Side-chain replacements in a minibinder against a Dyella GTP-binding protein

The target was a GTP-binding protein from Dyella, possibly a single domain of a longer chain. Its site lay toward the C-terminus, where a strand and its adjoining loops run between two helices. The effects described here, structures and outcomes alike, are predictions from a structural model and have not been checked by experiment.

Target sequence: MLDSEKNIKLLFLGPPGSGKTTAIRAISDTPPVSSEVPGTDVLLDGKTSTTVAFDYSTIRLNPNETLHVYGLPGQEYLDFMGAIVGPGALGAVLMLDASSQTLAQDCRTAVEQIARIDPNLRFVIGISKTDLTPTFSMETMYALARRMSLFVPIFCIDPRDPAQARQLVRALLYVL

Starting binder, 69 residues: MKKKRKVLVRVKLKSPKGDIEFFRPEERDEDLDDDEFLEEVKESVKDWKDVLGDDFDDDTDEDIEILDD

In silico complex, binder last:
Amino acid sequence: MLDSEKNIKLLFLGPPGSGKTTAIRAISDTPPVSSEVPGTDVLLDGKTSTTVAFDYSTIRLNPNETLHVYGLPGQEYLDFMGAIVGPGALGAVLMLDASSQTLAQDCRTAVEQIARIDPNLRFVIGISKTDLTPTFSMETMYALARRMSLFVPIFCIDPRDPAQARQLVRALLYVL
Amino acid sequence: MKKKRKVLVRVKLKSPKGDIEFFRPEERDEDLDDDEFLEEVKESVKDWKDVLGDDFDDDTDEDIEILDD
Repeated sequence: MLDSEKNIKLLFLGPPGSGKTTAIRAISDTPPVSSEVPGTDVLLDGKTSTTVAFDYSTIRLNPNETLHVYGLPGQEYLDFMGAIVGPGALGAVLMLDASSQTLAQDCRTAVEQIARIDPNLRFVIGISKTDLTPTFSMETMYALARRMSLFVPIFCIDPRDPAQARQLVRALLYVL
Repeated sequence: MKKKRKVLVRVKLKSPKGDIEFFRPEERDEDLDDDEFLEEVKESVKDWKDVLGDDFDDDTDEDIEILDD
């Protein structure tokens, strides 16, 4: 396992609206702060933007261990931010939105990005809004996971609930 | 030869504060029938009851479904 006198770096990834910031806020000892990265113009969807942001927060796991949690921005410039914020991460939480019309592609895109950050990065998946999405089923997610050979923990969670959000992080720490 | 394969197992843990449902990756010995594998999974899920937090203990109701593909 990890040294008990360490700072542990974790990433939260996933498309916009999946509940990343909500989950980070729910488990953090302090409200997450947004940090912006000044950069070159980023015209990913035809809009002019020169700044991208990530969330940062900390969780005191015990007196000797602090989790440093980074929520990365949306999919379109995640590679750029992954190169800046990703190095040194021990694991990641991938948040997906059950109500997304493109859930399968969202998952595939995010898993490919995790691999580009670090092909050995361990991760767990949290699927939000399952209670609000009558057409969602775990069988659909199972079929997707099987097709992609994803053998990682996959949870249905409400990111607004601190206990459920914490369960994701605890599951991640257990599989590191 | 070593006859193990990776599978996902669906687990639902029930508590007064709410249920949690998840897939857990497992390695299944192909020599085991479903009942034998289910017993192995029940033992490994006990570890996760402790990991997932204070709302779960050994008496927590659980539903386990083997997804054998």

Every residue numbered above 100 below belongs to the target, and all others to the binder. In the starting model, the binder's second strand paired with the target's strand through backbone hydrogen bonds from Glu21 to Cys156 and Phe23 to Ile154. The binder's helix laid Trp48, Val51 and Leu52 against target Phe155 and the helix bearing Gln167 and Tyr174. Its first and third strands reached target Tyr142. Each variant was compared with the parent sequence, meaning the best design up to that point.

The first variant had leucine in place of Phe23 and glutamate in place of Asp55. Owing to this pair, the modelled complex strengthened. Leu23 kept the phenylalanine's contacts with target Met138, Met141, Tyr142 and Ile154, along with the backbone pairing, so this hydrophobic patch did not require a ring. In a binder loop, Asp55 had only grazed Ala163, whereas the longer Glu55 hydrogen-bonded to Gln167. Binder Arg10 lost its contact with Met138. Neither replacement was tried alone, so the credit could not be divided, and both were carried forward.

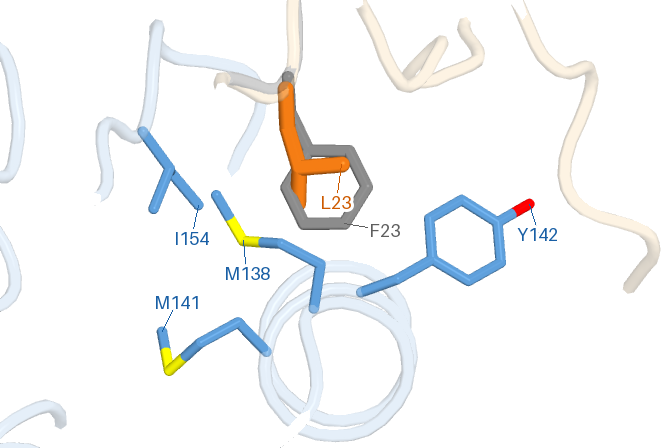
Leucine in place of Phe23 beside target Met138, Met141, Tyr142 and Ile154, with the old side chain gray, the new one orange and target residues blue. Each close-up shows one of several predicted models, with close polar atoms joined by dashes; a bond that most other predictions lack is treated as absent in the text.

Once glutamate was introduced in place of Asp68, the binder was predicted to be neither tighter nor weaker. The aspartate, in the terminal loop, had brushed target Tyr142 and Arg146, and the glutamate brushed only Tyr142. Lengthening the acid produced no firm contact, and Asp68 stayed.

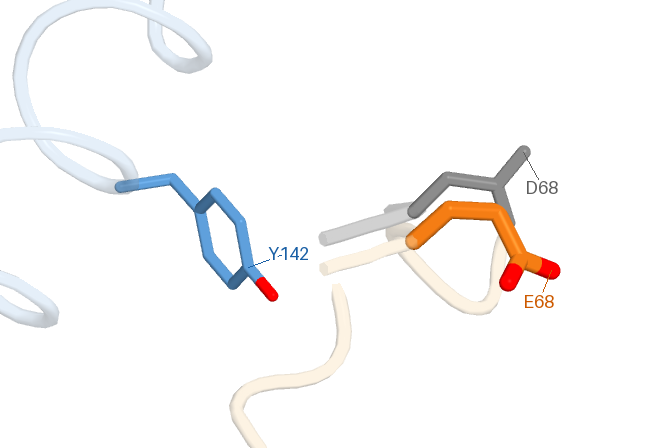
Glutamate in place of Asp68, with target Tyr142.

If tested, proline in place of Asp19 would be expected to come out level with the parent sequence. Neither residue, on the second strand, held a steady contact with the target. Nearby, binder Lys17 gained a salt bridge with Asp161 while Ile20 lost its contact with Phe155, changes that may have offset each other. The proline was not kept.

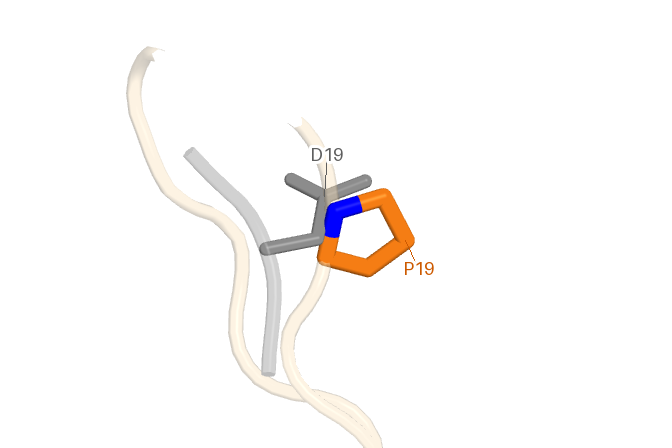
Proline in place of Asp19, with no target residue near enough to draw.

In the variant with phenylalanine in place of Leu52, the computed interaction with the target was preserved. Both side chains projected from the binder's helix onto target Phe155 and Gln167. The ring apparently fitted but found no further partner, and leucine remained.

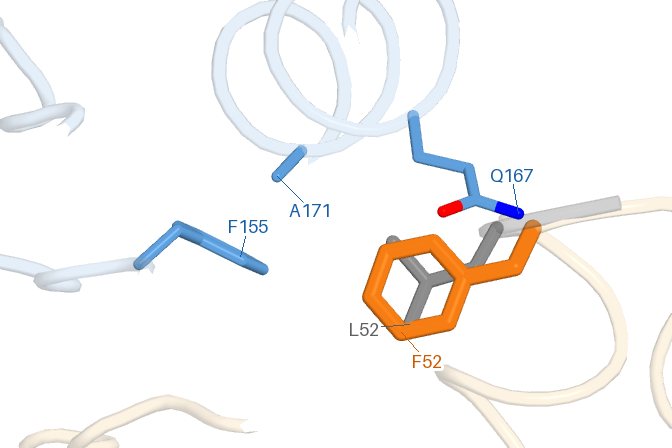
Phenylalanine in place of Leu52, with target Phe155, Gln167 and Ala171.

Modelling asparagine in place of Glu55 together with phenylalanine in place of Leu67 put the variant on a par with the parent sequence. The shorter Asn55 gave up the hydrogen bond to target Gln167. On the third strand, Leu67 had rested on Tyr142 alone, while Phe67 also reached Met138 and Glu139 and hydrogen-bonded to Tyr142 through its backbone. Binder Trp48 picked up Val175. A loss at one position may have cancelled a gain at the other, and neither replacement was retained.

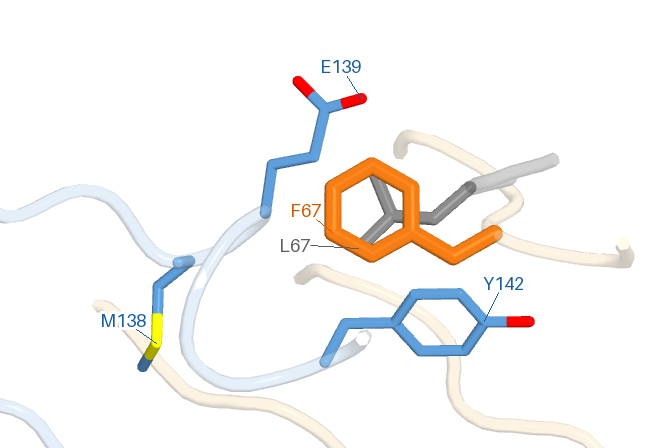
Phenylalanine in place of Leu67, with target Met138, Glu139 and Tyr142.

With alanine in place of Lys6 and tyrosine in place of Phe22, affinity was estimated to be close to that of the parent sequence. Ala6 still touched target Phe151, suggesting that the lysine's length and charge mattered little. Tyr22 lay against Phe155 as the phenylalanine had, and binder Leu52 lost its contact with Gln167. The parent sequence stood.

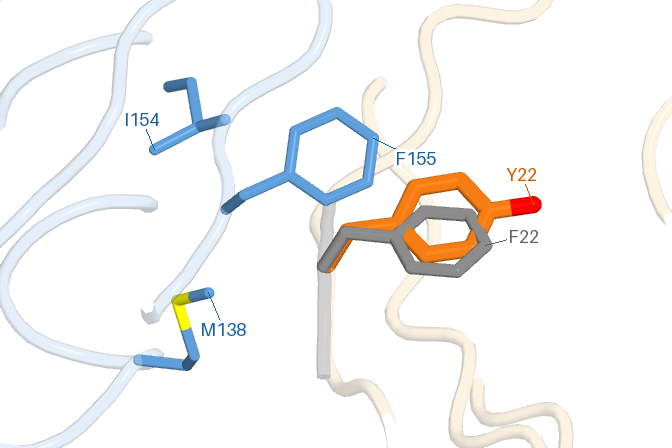
Tyrosine in place of Phe22, with target Met138, Ile154 and Phe155.

With methionine in place of Leu52, the predicted complex stayed as stable as before. Methionine covered the same target residues, Phe155 and Gln167. Binder Phe56 moved against Gln167, while Glu55 lost its hydrogen bond to that residue. Three hydrophobic side chains of different shapes had now performed alike at position 52, and leucine was kept.

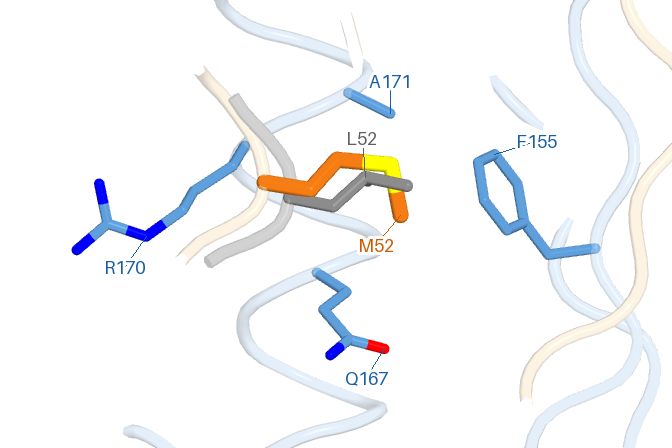
Methionine in place of Leu52, with target Phe155, Gln167, Arg170 and Ala171.

Once asparagine was introduced in place of Phe22, the design became a weaker binder in the model. Asn22 still touched target Phe155, so the partner was unchanged. The likely difference was chemical: a small polar amide covers an aromatic ring poorly and is costly to shield from water. That reading also fitted the earlier tolerance of tyrosine, which retained the ring. The asparagine was dropped.

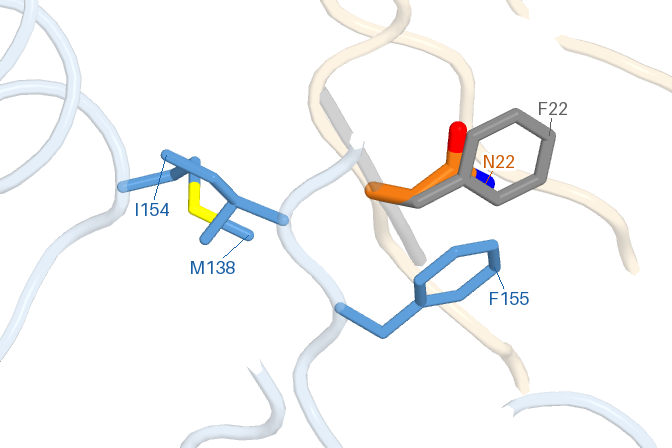
Asparagine in place of Phe22, with target Met138, Ile154 and Phe155.

In a test, valine in place of Glu62 would be expected to match the parent sequence. This third-strand position had no lasting contact with the target as either residue. Binder Arg10 regained its contact with Met138 without a discernible benefit, and Glu62 stayed.

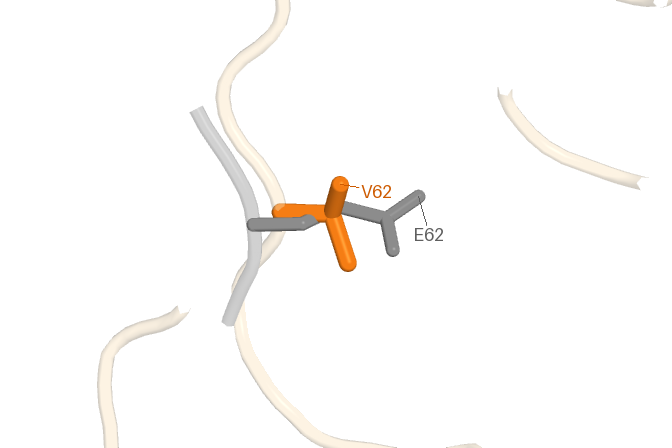
Valine in place of Glu62, with no target residue near enough to draw.

In the variant with glutamate in place of Asp35, predicted binding was unchanged. The position lay in the binder's helix, and neither acid engaged the target. The replacement conserved the charge away from the interface and was not adopted.

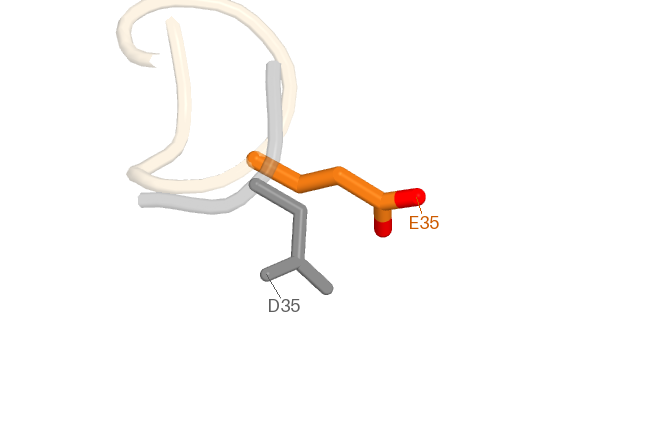
Glutamate in place of Asp35, with no target residue near enough to draw.

Modelling glutamine in place of Asp19 put the variant above the parent sequence. Where the aspartate had made no steady contact, Gln19 hydrogen-bonded through its backbone to target Gln164. Elsewhere in the binder, Leu52 gained contact with Ala171, Glu55 with Ala163 and Phe56 with Gln167. Proline had also removed the negative charge without helping, so charge alone seemed an incomplete explanation. Glutamine may have let this end of the binder settle closer to the target's helix. It joined the parent sequence.

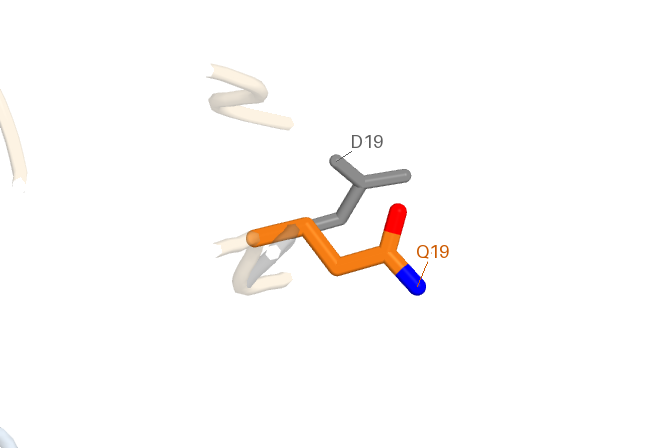
Glutamine in place of Asp19, with no target residue near enough to draw.

With methionine in place of Lys6, the estimated affinity was similar to that of the parent sequence. Methionine lay against target Phe151, as lysine and alanine had. This first-strand position appeared indifferent to charge and length, and lysine was retained.

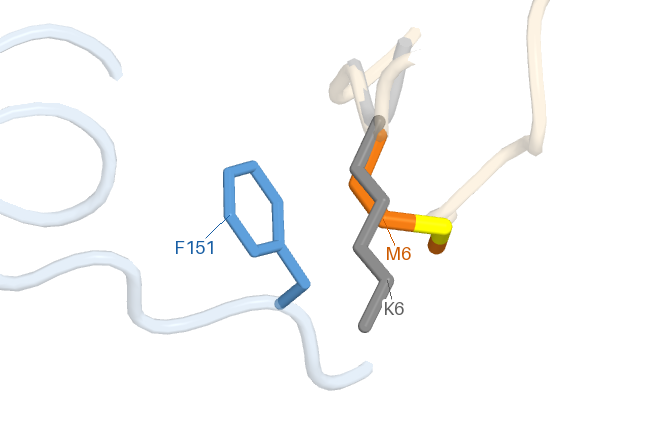
Methionine in place of Lys6, with target Phe151.

Owing to arginine in place of Val51, the modelled complex grew stronger. The valine had touched target Arg170 and Tyr174, whereas the arginine touched only Tyr174. Binder Ile20 gained contact with Gln164, and Leu23 lost contact with Met141. Arginine can lie favorably along an aromatic ring, but these contacts did not clearly explain the gain. Arg51 was carried forward.

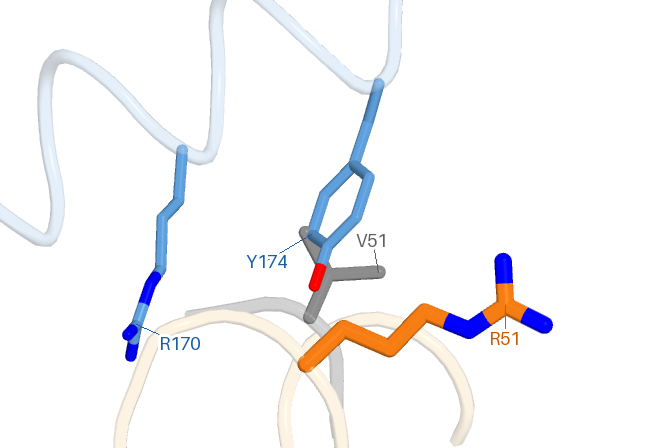
Arginine in place of Val51, with target Arg170 and Tyr174.

Once arginine was introduced in place of Leu8, methionine in place of Arg24 and valine in place of Arg51, the design was predicted to become a tighter binder. Leu8 had touched target Tyr142 and Phe151. Arg8 left Phe151, extended along Tyr142, Ala145 and Arg146, and hydrogen-bonded to the backbone of Leu150. A long side chain with a hydrogen-donating tip plausibly suited this junction of helix and loop. Position 24 made no steady target contact before or after, and the restored Val51 again met Arg170 and Tyr174.

Other binder residues shifted too. Leu23 recovered Met141, Glu27 reached Phe151 and Trp48 reached Val175, while Ile20, Leu52 and Glu55 lost Gln164, Ala171 and Ala163, respectively. Arg8 offered the most visible explanation, but its contribution was not isolated, and the result did not show that valine was preferable at position 51. All three replacements entered the parent sequence.

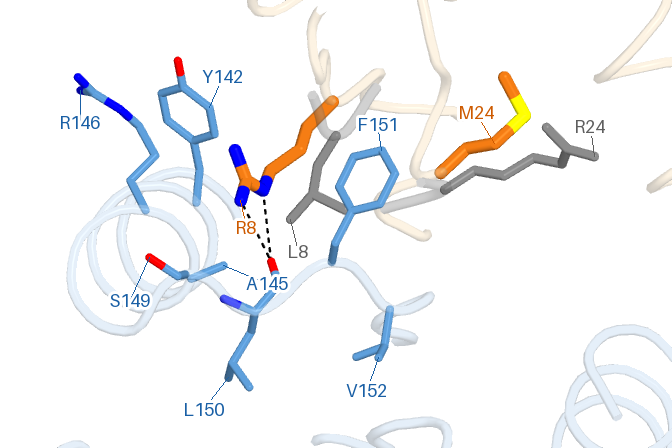
Arginine in place of Leu8 and methionine in place of Arg24, with target Tyr142, Ala145, Arg146, Ser149, Leu150, Phe151 and Val152.

If tested, tyrosine in place of both Ile20 and Glu27 would be expected to fall behind the parent sequence. The partners of these second-strand positions were unchanged: target Phe155 and Gln167 for Tyr20, and Phe151 for Tyr27. Binder Leu52 gained a backbone hydrogen bond to Gln167, but Gln19 lost its bond to Gln164. A bulkier side chain at position 20 may have disturbed its neighbor, although either tyrosine could have been responsible. Both were discarded.

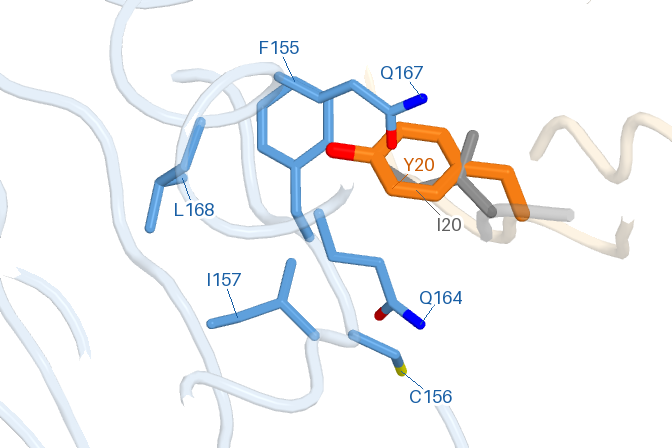
Tyrosine in place of Ile20, with target Phe155, Cys156, Ile157, Gln164, Gln167 and Leu168.

The best design overall differed from the start in carrying Arg8, Gln19, Leu23, Met24 and Glu55. It was predicted to bind far better than the starting binder, and its interface was modelled with confidence.

Final binder: MKKKRKVRVRVKLKSPKGQIEFLMPEERDEDLDDDEFLEEVKESVKDWKDVLGDEFDDDTDEDIEILDD

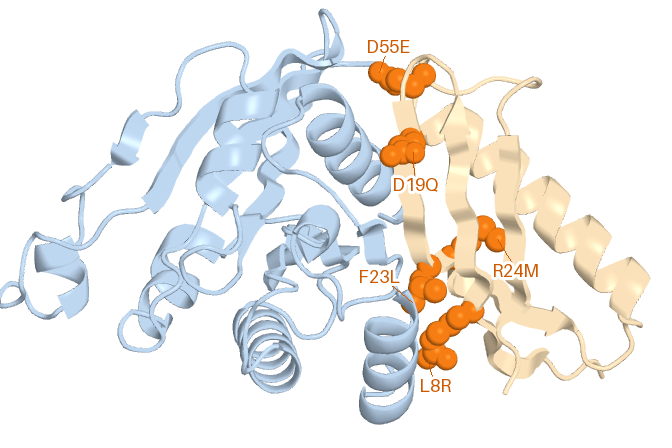
The final complex, with the target pale blue, the binder pale orange and side chains that differ from the start as orange spheres.

Against this target, the predictions favored a binder strand paired with Ile154 and Cys156 through the backbone of positions 23 and 21, with hydrophobic side chains on either side. Leucine at 23 served the patch formed by target Met138, Met141 and Tyr142. Target Phe155 was best covered by an aromatic residue at 22, with isoleucine at 20, the unvaried Trp48, and leucine, phenylalanine or methionine at 52. Valine and arginine at 51 both met Tyr174 in improved designs.

Around that core, the predictions favored polar residues: glutamine at 19 near target Gln164 and, as parts of combined replacements, glutamate at 55 for Gln167 and arginine at 8 for the Leu150 backbone. The unvaried binder Arg10 and Asp69 formed salt bridges with Glu139 and Arg146. The changes tried at positions 6, 35, 62 and 68 offered no predicted benefit. The choices to avoid were a small polar residue such as asparagine at 22, and tyrosines at 20 and 27 together.